User: How does this 92-residue minibinder sit on its target, a Gfo/Idh/MocA family oxidoreductase from Enterobacteriaceae?

Target: PFTVTLSQARELESLAKHCGRILSVFHNRRWDSDFLTVSALINEGQLVEVCYFESHFDRFRPQVRQRWREQAGPGSGIWYDLAPHLLDQVVVLFGLPVSITVDLAQLRPGAQSTDYFHAVLAYPQRRVVLHGTLLAAAESARFIVHGSRASYIK

Starting binder: GGSWNRIAQKYENIEVAKKAKKEAEKYVKELKKKGKKTEIKIELREVEDGDKKLVLLILKQYYEGEPPEEYTREFILEMFRILQKSVDKHSQ

The predicted pose of the binder on its target:
Amino acid sequence: PFTVTLSQARELESLAKHCGRILSVFHNRRWDSDFLTVSALINEGQLVEVCYFESHFDRFRPQVRQRWREQAGPGSGIWYDLAPHLLDQVVVLFGLPVSITVDLAQLRPGAQSTDYFHAVLAYPQRRVVLHGTLLAAAESARFIVHGSRASYIK
Amino acid sequence: GGSWNRIAQKYENIEVAKKAKKEAEKYVKELKKKGKKTEIKIELREVEDGDKKLVLLILKQYYEGEPPEEYTREFILEMFRILQKSVDKHSQ
Repeated sequence: PFTVTLSQARELESLAKHCGRILSVFHNRRWDSDFLTVSALINEGQLVEVCYFESHFDRFRPQVRQRWREQAGPGSGIWYDLAPHLLDQVVVLFGLPVSITVDLAQLRPGAQSTDYFHAVLAYPQRRVVLHGTLLAAAESARFIVHGSRASYIK
Repeated sequence: GGSWNRIAQKYENIEVAKKAKKEAEKYVKELKKKGKKTEIKIELREVEDGDKKLVLLILKQYYEGEPPEEYTREFILEMFRILQKSVDKHSQ
């Protein structure tokens, strides 16, 4: 496991620049459409004050395969594939966080690249979680949104 | 497998929550008349908040596979508008 906390403006700017591009071949048009639903809910104020937000990339792929995504190397793994897109979505919704803490791991036997991530983005009155795993065998949410008056879970 | 879209809406009392539930059920009936197949469960749950009791309306919409999200989006947005409208009714 590898954990890092980014709380300085330069580090956050570097991450935000990375968010400005789409790198993942796993990009799913339905996943982006699900984001539009959540974005519309938040922008219409239907949840009032959004205090908590989770975005998930959960799959069940317990066996490591001989594919370029599974191979070792700098910037390999699901965090590096998905983070620019996920961070862009969060910045669009909520702006830049005060800090971000990221936990990365290789949890499957024989994994050569990151197959788990858990990132917490801190705001003064909000927490945002970006989570990904390849060991989610049970049903899990794509989005969890808790506002001060209402919640939505997809 | 299947999954659920879930909505939870807070209300200050049971009577407002019951009115909201009736309006939500009316909307579901309208969708079914238009041939929209949707499995919806709506329940009210009392929750303690210190010395107060609040009421949650919990709505679950079941779906299988990956239905076109634009249909789900329309449902979710309109349902929230219905549920929020009941919160904003203050007179009568």

Reply: All structures and binding effects here are computed rather than measured. The binder's first strand pairs with a target strand: R6, A8 and K10 make backbone hydrogen bonds to target I153, S151 and R149, while N5 hydrogen-bonds to target Y152.

On the binder's second helix, I76, L77 and F80 cover a hydrophobic patch around target A40, L41, L47 and Y152, and R73 hydrogen-bonds to target S33 and T37. Salt bridges join binder E66 to target R30, E69 to target R30 and K154, and R81 to target E44.

User: Does the binder mutation R73S improve complementarity at the interface?

Reply: No, predicted binding worsens. Arginine lies against target T37 and bonds to both the backbone and side chain of target S33. Serine keeps only a hydrogen bond to T37, probably lacking the reach for more.

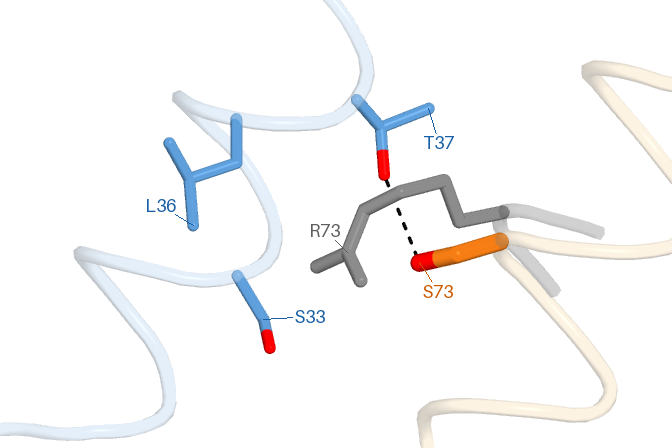
R73S beside target S33, L36 and T37, with the old side chain gray, the new one orange and target residues blue. Each close-up shows one of several predicted models, with close polar atoms joined by dashes; the discussion ignores those that don't recur across predictions.

User: What's the verdict on P67K with T72W?

Reply: Unfavourable, with weaker predicted binding. The binder's loop loses the backbone hydrogen bond from P67 to target R30, and neither new residue finds a lasting contact. Either mutation could be responsible.

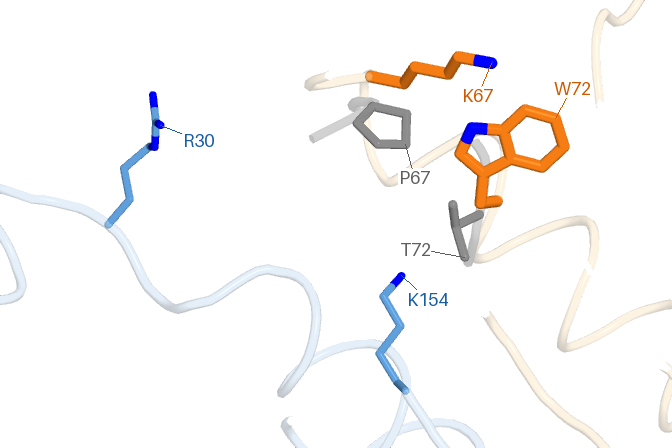
P67K and T72W with target R30 and K154.

User: Is the R73Y variant a stronger binder?

Reply: No, it's predicted to be much weaker. Tyrosine rests against target T37 and A40 but makes none of arginine's hydrogen bonds. Binder P67 and E69 also lose their bonds to target R30, suggesting that the rigid ring disturbs the nearby fit.

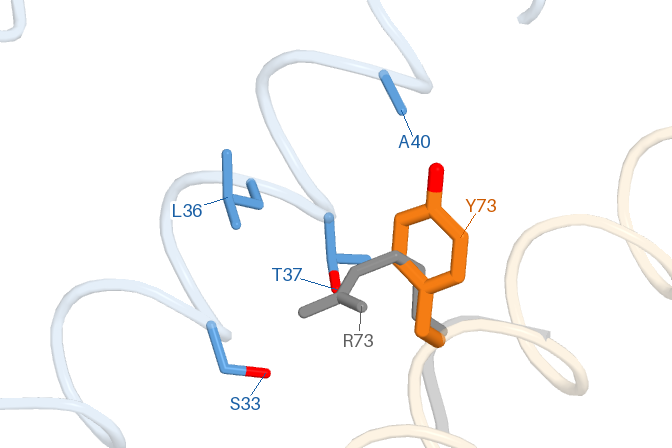
R73Y with target S33, L36, T37 and A40.

User: Is binding better after Q84R, or not?

Reply: Better, yes, in the prediction, so this becomes the running best. Glutamine only grazes target Q46 and R149, and arginine only grazes target E44, G45 and Q46. A positive charge near acidic E44 may help, though no firm contact explains the gain.

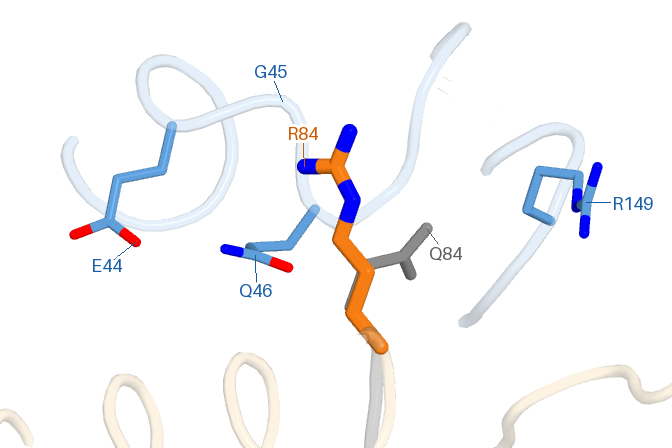
Q84R with target E44, G45, Q46 and R149.

User: After Q9L, how well does this binder bind?

Reply: It's expected to bind about as well as the running best, so Q9 stays. A hydrogen bond to the backbone of target R149 gives way to nonpolar contact with target A150, apparently an even trade.

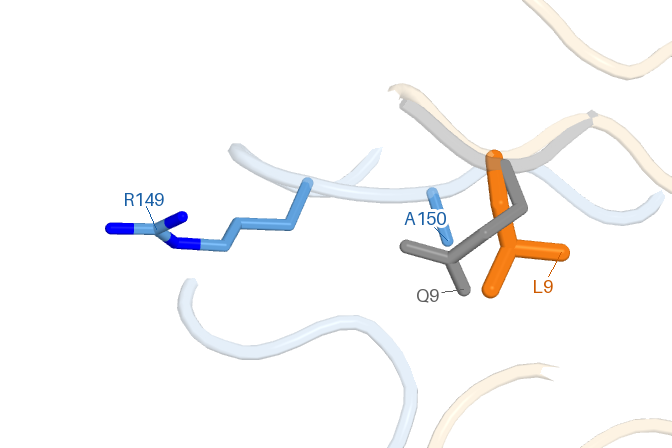
Q9L with target R149 and A150.

User: Does L77T improve the fit to the target?

Reply: No, modelled binding worsens. Leucine covers target A40 and L41, whereas the smaller, more polar threonine meets target E44 instead. That probably leaves the hydrophobic patch less well buried.

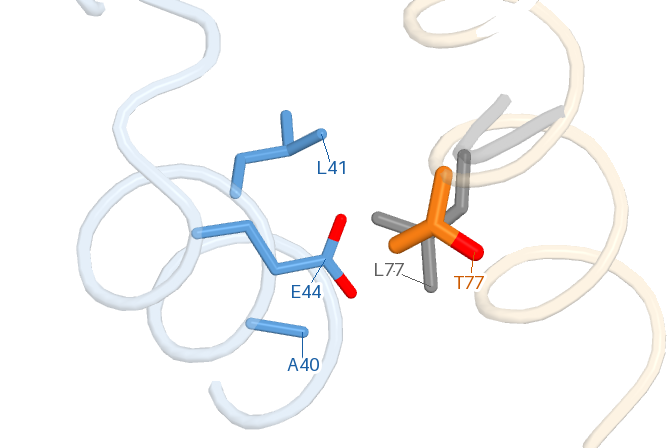
L77T with target A40, L41 and E44.

User: What's the verdict on R73T?

Reply: Unfavourable, with weaker computed binding. Threonine still touches and hydrogen-bonds to target T37, but the bonds to target S33 disappear. Holding T37 alone seems insufficient.

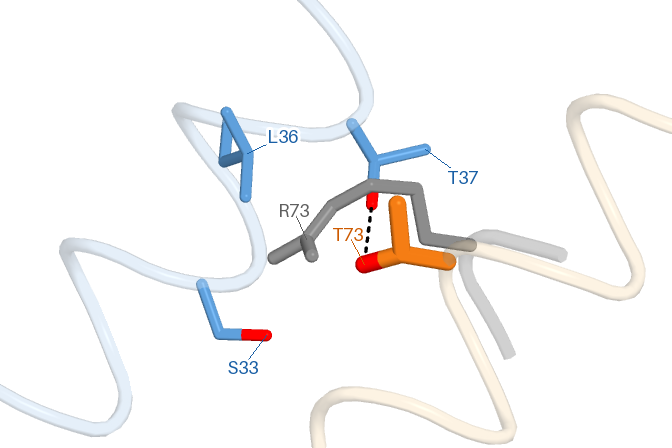
R73T with target S33, L36 and T37.

User: Is the variant with N5S and K10Y a stronger binder?

Reply: No, it's predicted to be far weaker. Serine gives up asparagine's hydrogen bond and close contact with target Y152. Tyrosine still leans on target R149 but loses K10's bonds to the backbone of target S148 and R149. The strand pairing probably loosens at both ends, though the two effects can't be separated.

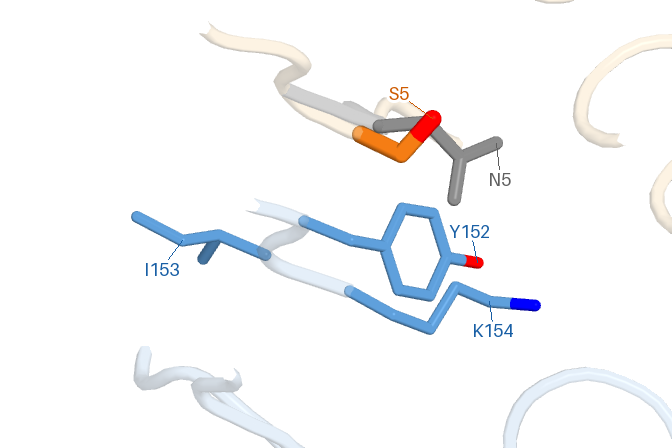
N5S with target Y152, I153 and K154.

User: With Q84R now in place, is binding better after R73S, or not?

Reply: It's far worse than the running best, by prediction. Serine again bonds to target T37 and misses target S33, while binder E69 again loses its own hydrogen bond to T37.

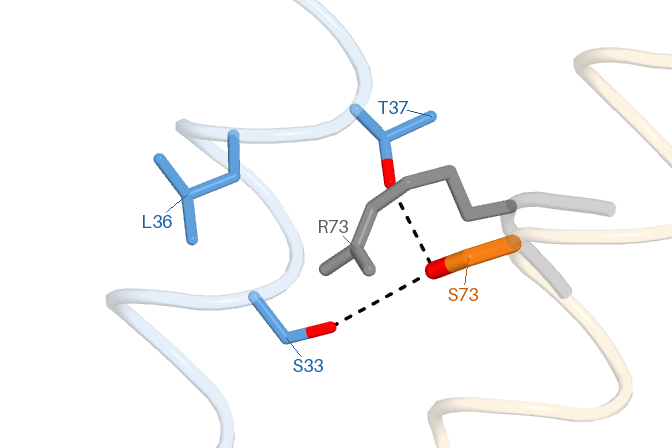
R73S with target S33, L36 and T37.

User: After W4I and T72D, how well does it bind?

Reply: Probably better than before, the predictions say, and both mutations join the running best. T72 only brushes target K154, whereas aspartate forms a salt bridge with it, despite lying near the target's acidic D34. Position 4 has little contact either way, but binder N5 gains a hydrogen bond to K154. The salt bridge is a plausible reason, though neither mutation is tested alone.

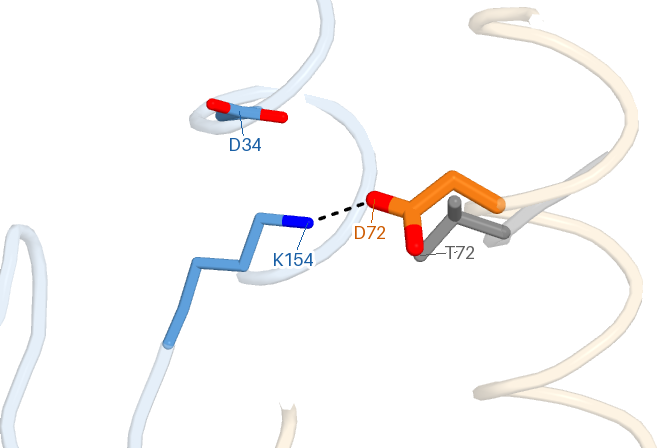
T72D with target D34 and K154.

User: Does A8S improve complementarity?

Reply: No, predicted binding is essentially unchanged, and A8 stays. Its hydrogen bond to target S151 runs between backbones, so serine makes it too.

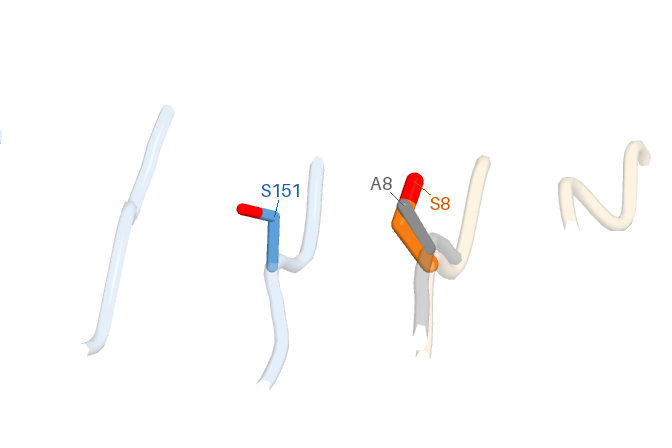
A8S with target S151.

User: What's the verdict on I4M with E69I?

Reply: Neutral. Computed binding is about the same, and neither is kept. Position 4 remains peripheral. In the running best, E69 lies against target R29, R30 and S33 without a salt bridge, so isoleucine may sacrifice little by keeping contact with the two arginines.

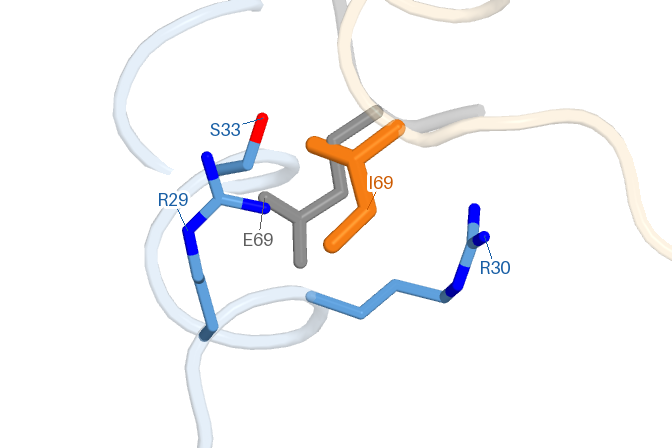
E69I with target R29, R30 and S33.

User: Is the variant with E66Y and D72E a stronger binder?

Reply: No, it's expected to bind about as well, so the running best stands. Tyrosine loses E66's salt bridge to target R30, but E72 pairs with both R30 and target K154, which may compensate.

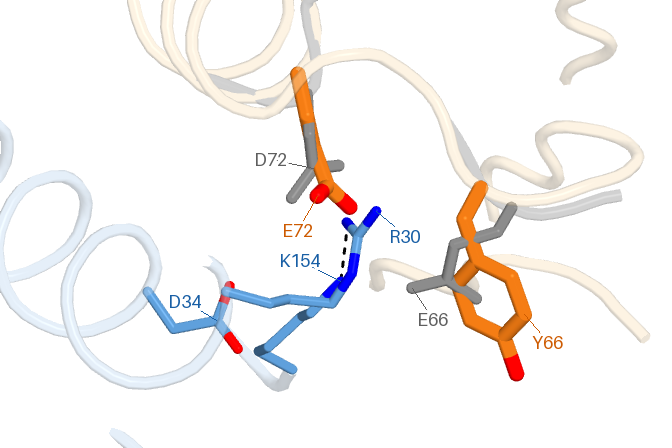
E66Y and D72E with target R30, D34 and K154.

User: Is binding better after I76V, or not?

Reply: Better, yes, as modelled, and V76 is carried forward. Isoleucine contacts target T37 and Y152, and valine keeps both while adding target L41. The smaller side chain may let the helix settle more snugly.

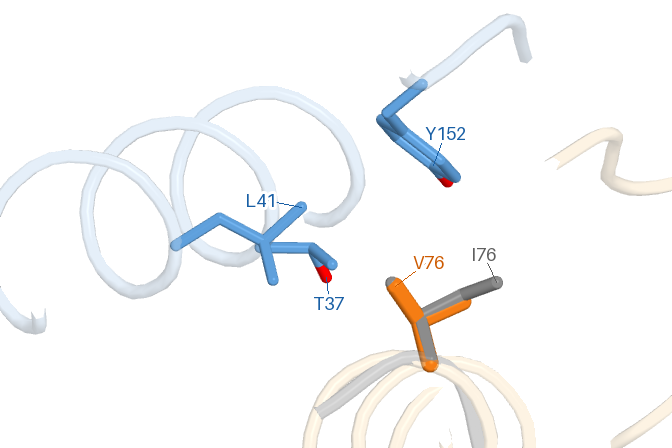
I76V with target T37, L41 and Y152.

User: After E69W, how well does it bind?

Reply: About as well as before, by prediction, so E69 stays. Tryptophan meets target R29, R30 and S33, just as glutamate does. Binder R73 trades its bonds to S33 for one to the backbone of target L36, so those particular bonds seem dispensable while arginine remains.

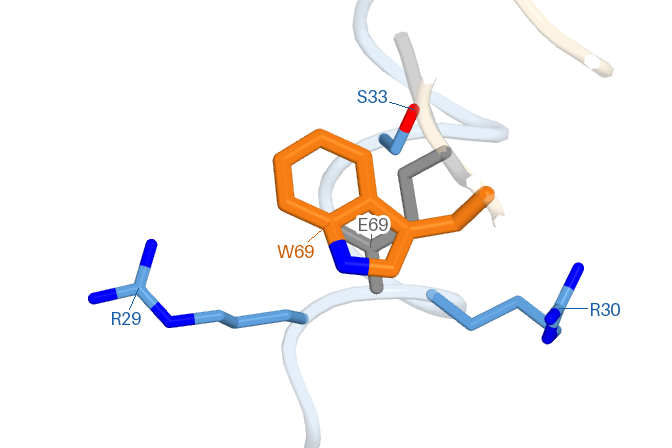
E69W with target R29, R30 and S33.

User: Does L77H improve the fit at the interface?

Reply: No, predicted binding worsens. Histidine hydrogen-bonds to target E44 but leaves target A40 and L41, and binder R73 loses its hold on target T37. As with threonine, a polar residue seems a poor substitute for hydrophobic cover.

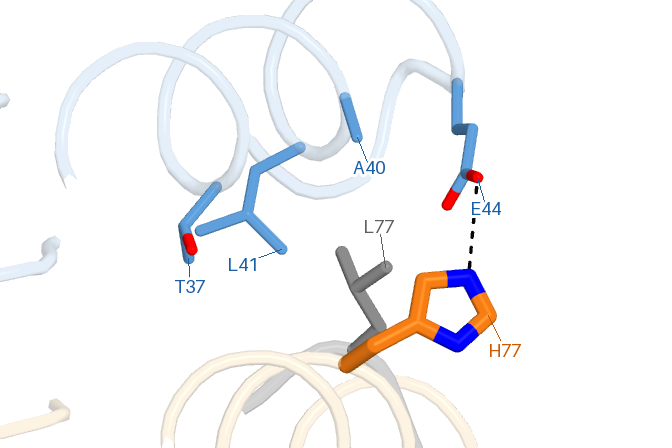
L77H with target T37, A40, L41 and E44.

User: What's the verdict on A8I with L77M?

Reply: Neutral, with similar predicted binding, and neither is kept. Isoleucine preserves the backbone bond to target S151 and adds contact with it. Methionine retains target A40 and L41 while reaching target E44, consistent with a need for nonpolar contact here.

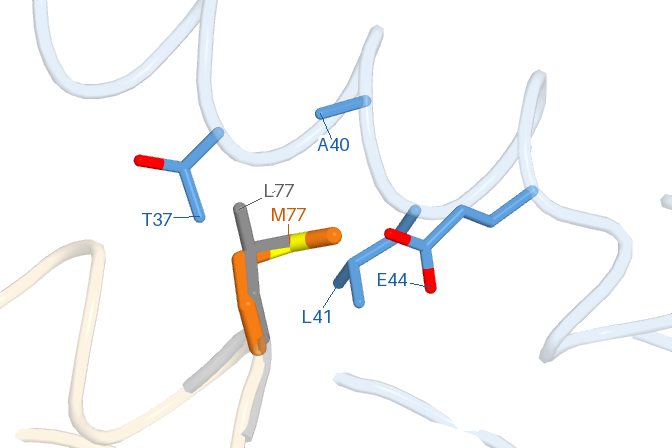
L77M with target T37, A40, L41 and E44.

User: Which design is best overall?

Reply: The one carrying W4I, T72D, I76V and Q84R. It's predicted to bind far better than the starting design, with a confidently modelled interface.

Final binder: GGSINRIAQKYENIEVAKKAKKEAEKYVKELKKKGKKTEIKIELREVEDGDKKLVLLILKQYYEGEPPEEYDREFVLEMFRILRKSVDKHSQ

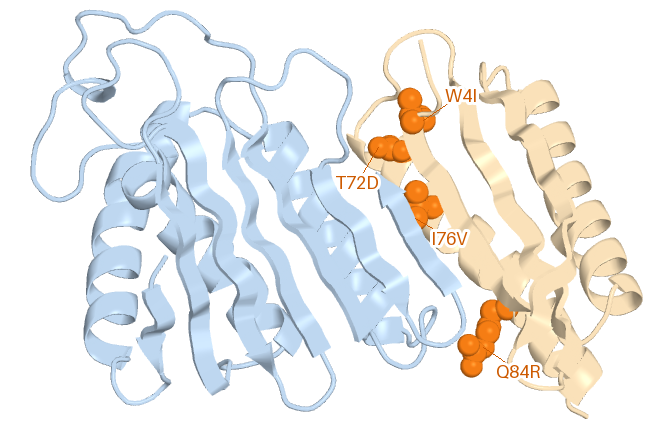
The final complex, with the target pale blue, the binder pale orange and side chains that differ from the start as orange spheres.

User: What does this target want from a binder?

Reply: The predictions favor a strand paired along target R149 to I153, with binder N5 and K10 retained. Beside it, they favor a helix covering the patch around target L41 and Y152 with a compact valine at 76, leucine or methionine at 77, and F80, which is never varied.

Around that patch, they favor arginine at binder 73, reaching across target S33 to T37, and arginine at 84 near target E44. An acidic residue at 72 facing target K154 also looks useful, although its gain comes together with W4I. Binder positions 8, 9 and 69 tolerate the substitutions tried.

The changes to avoid are short or aromatic residues at 73, polar residues at 77, and the pairs N5S with K10Y and P67K with T72W.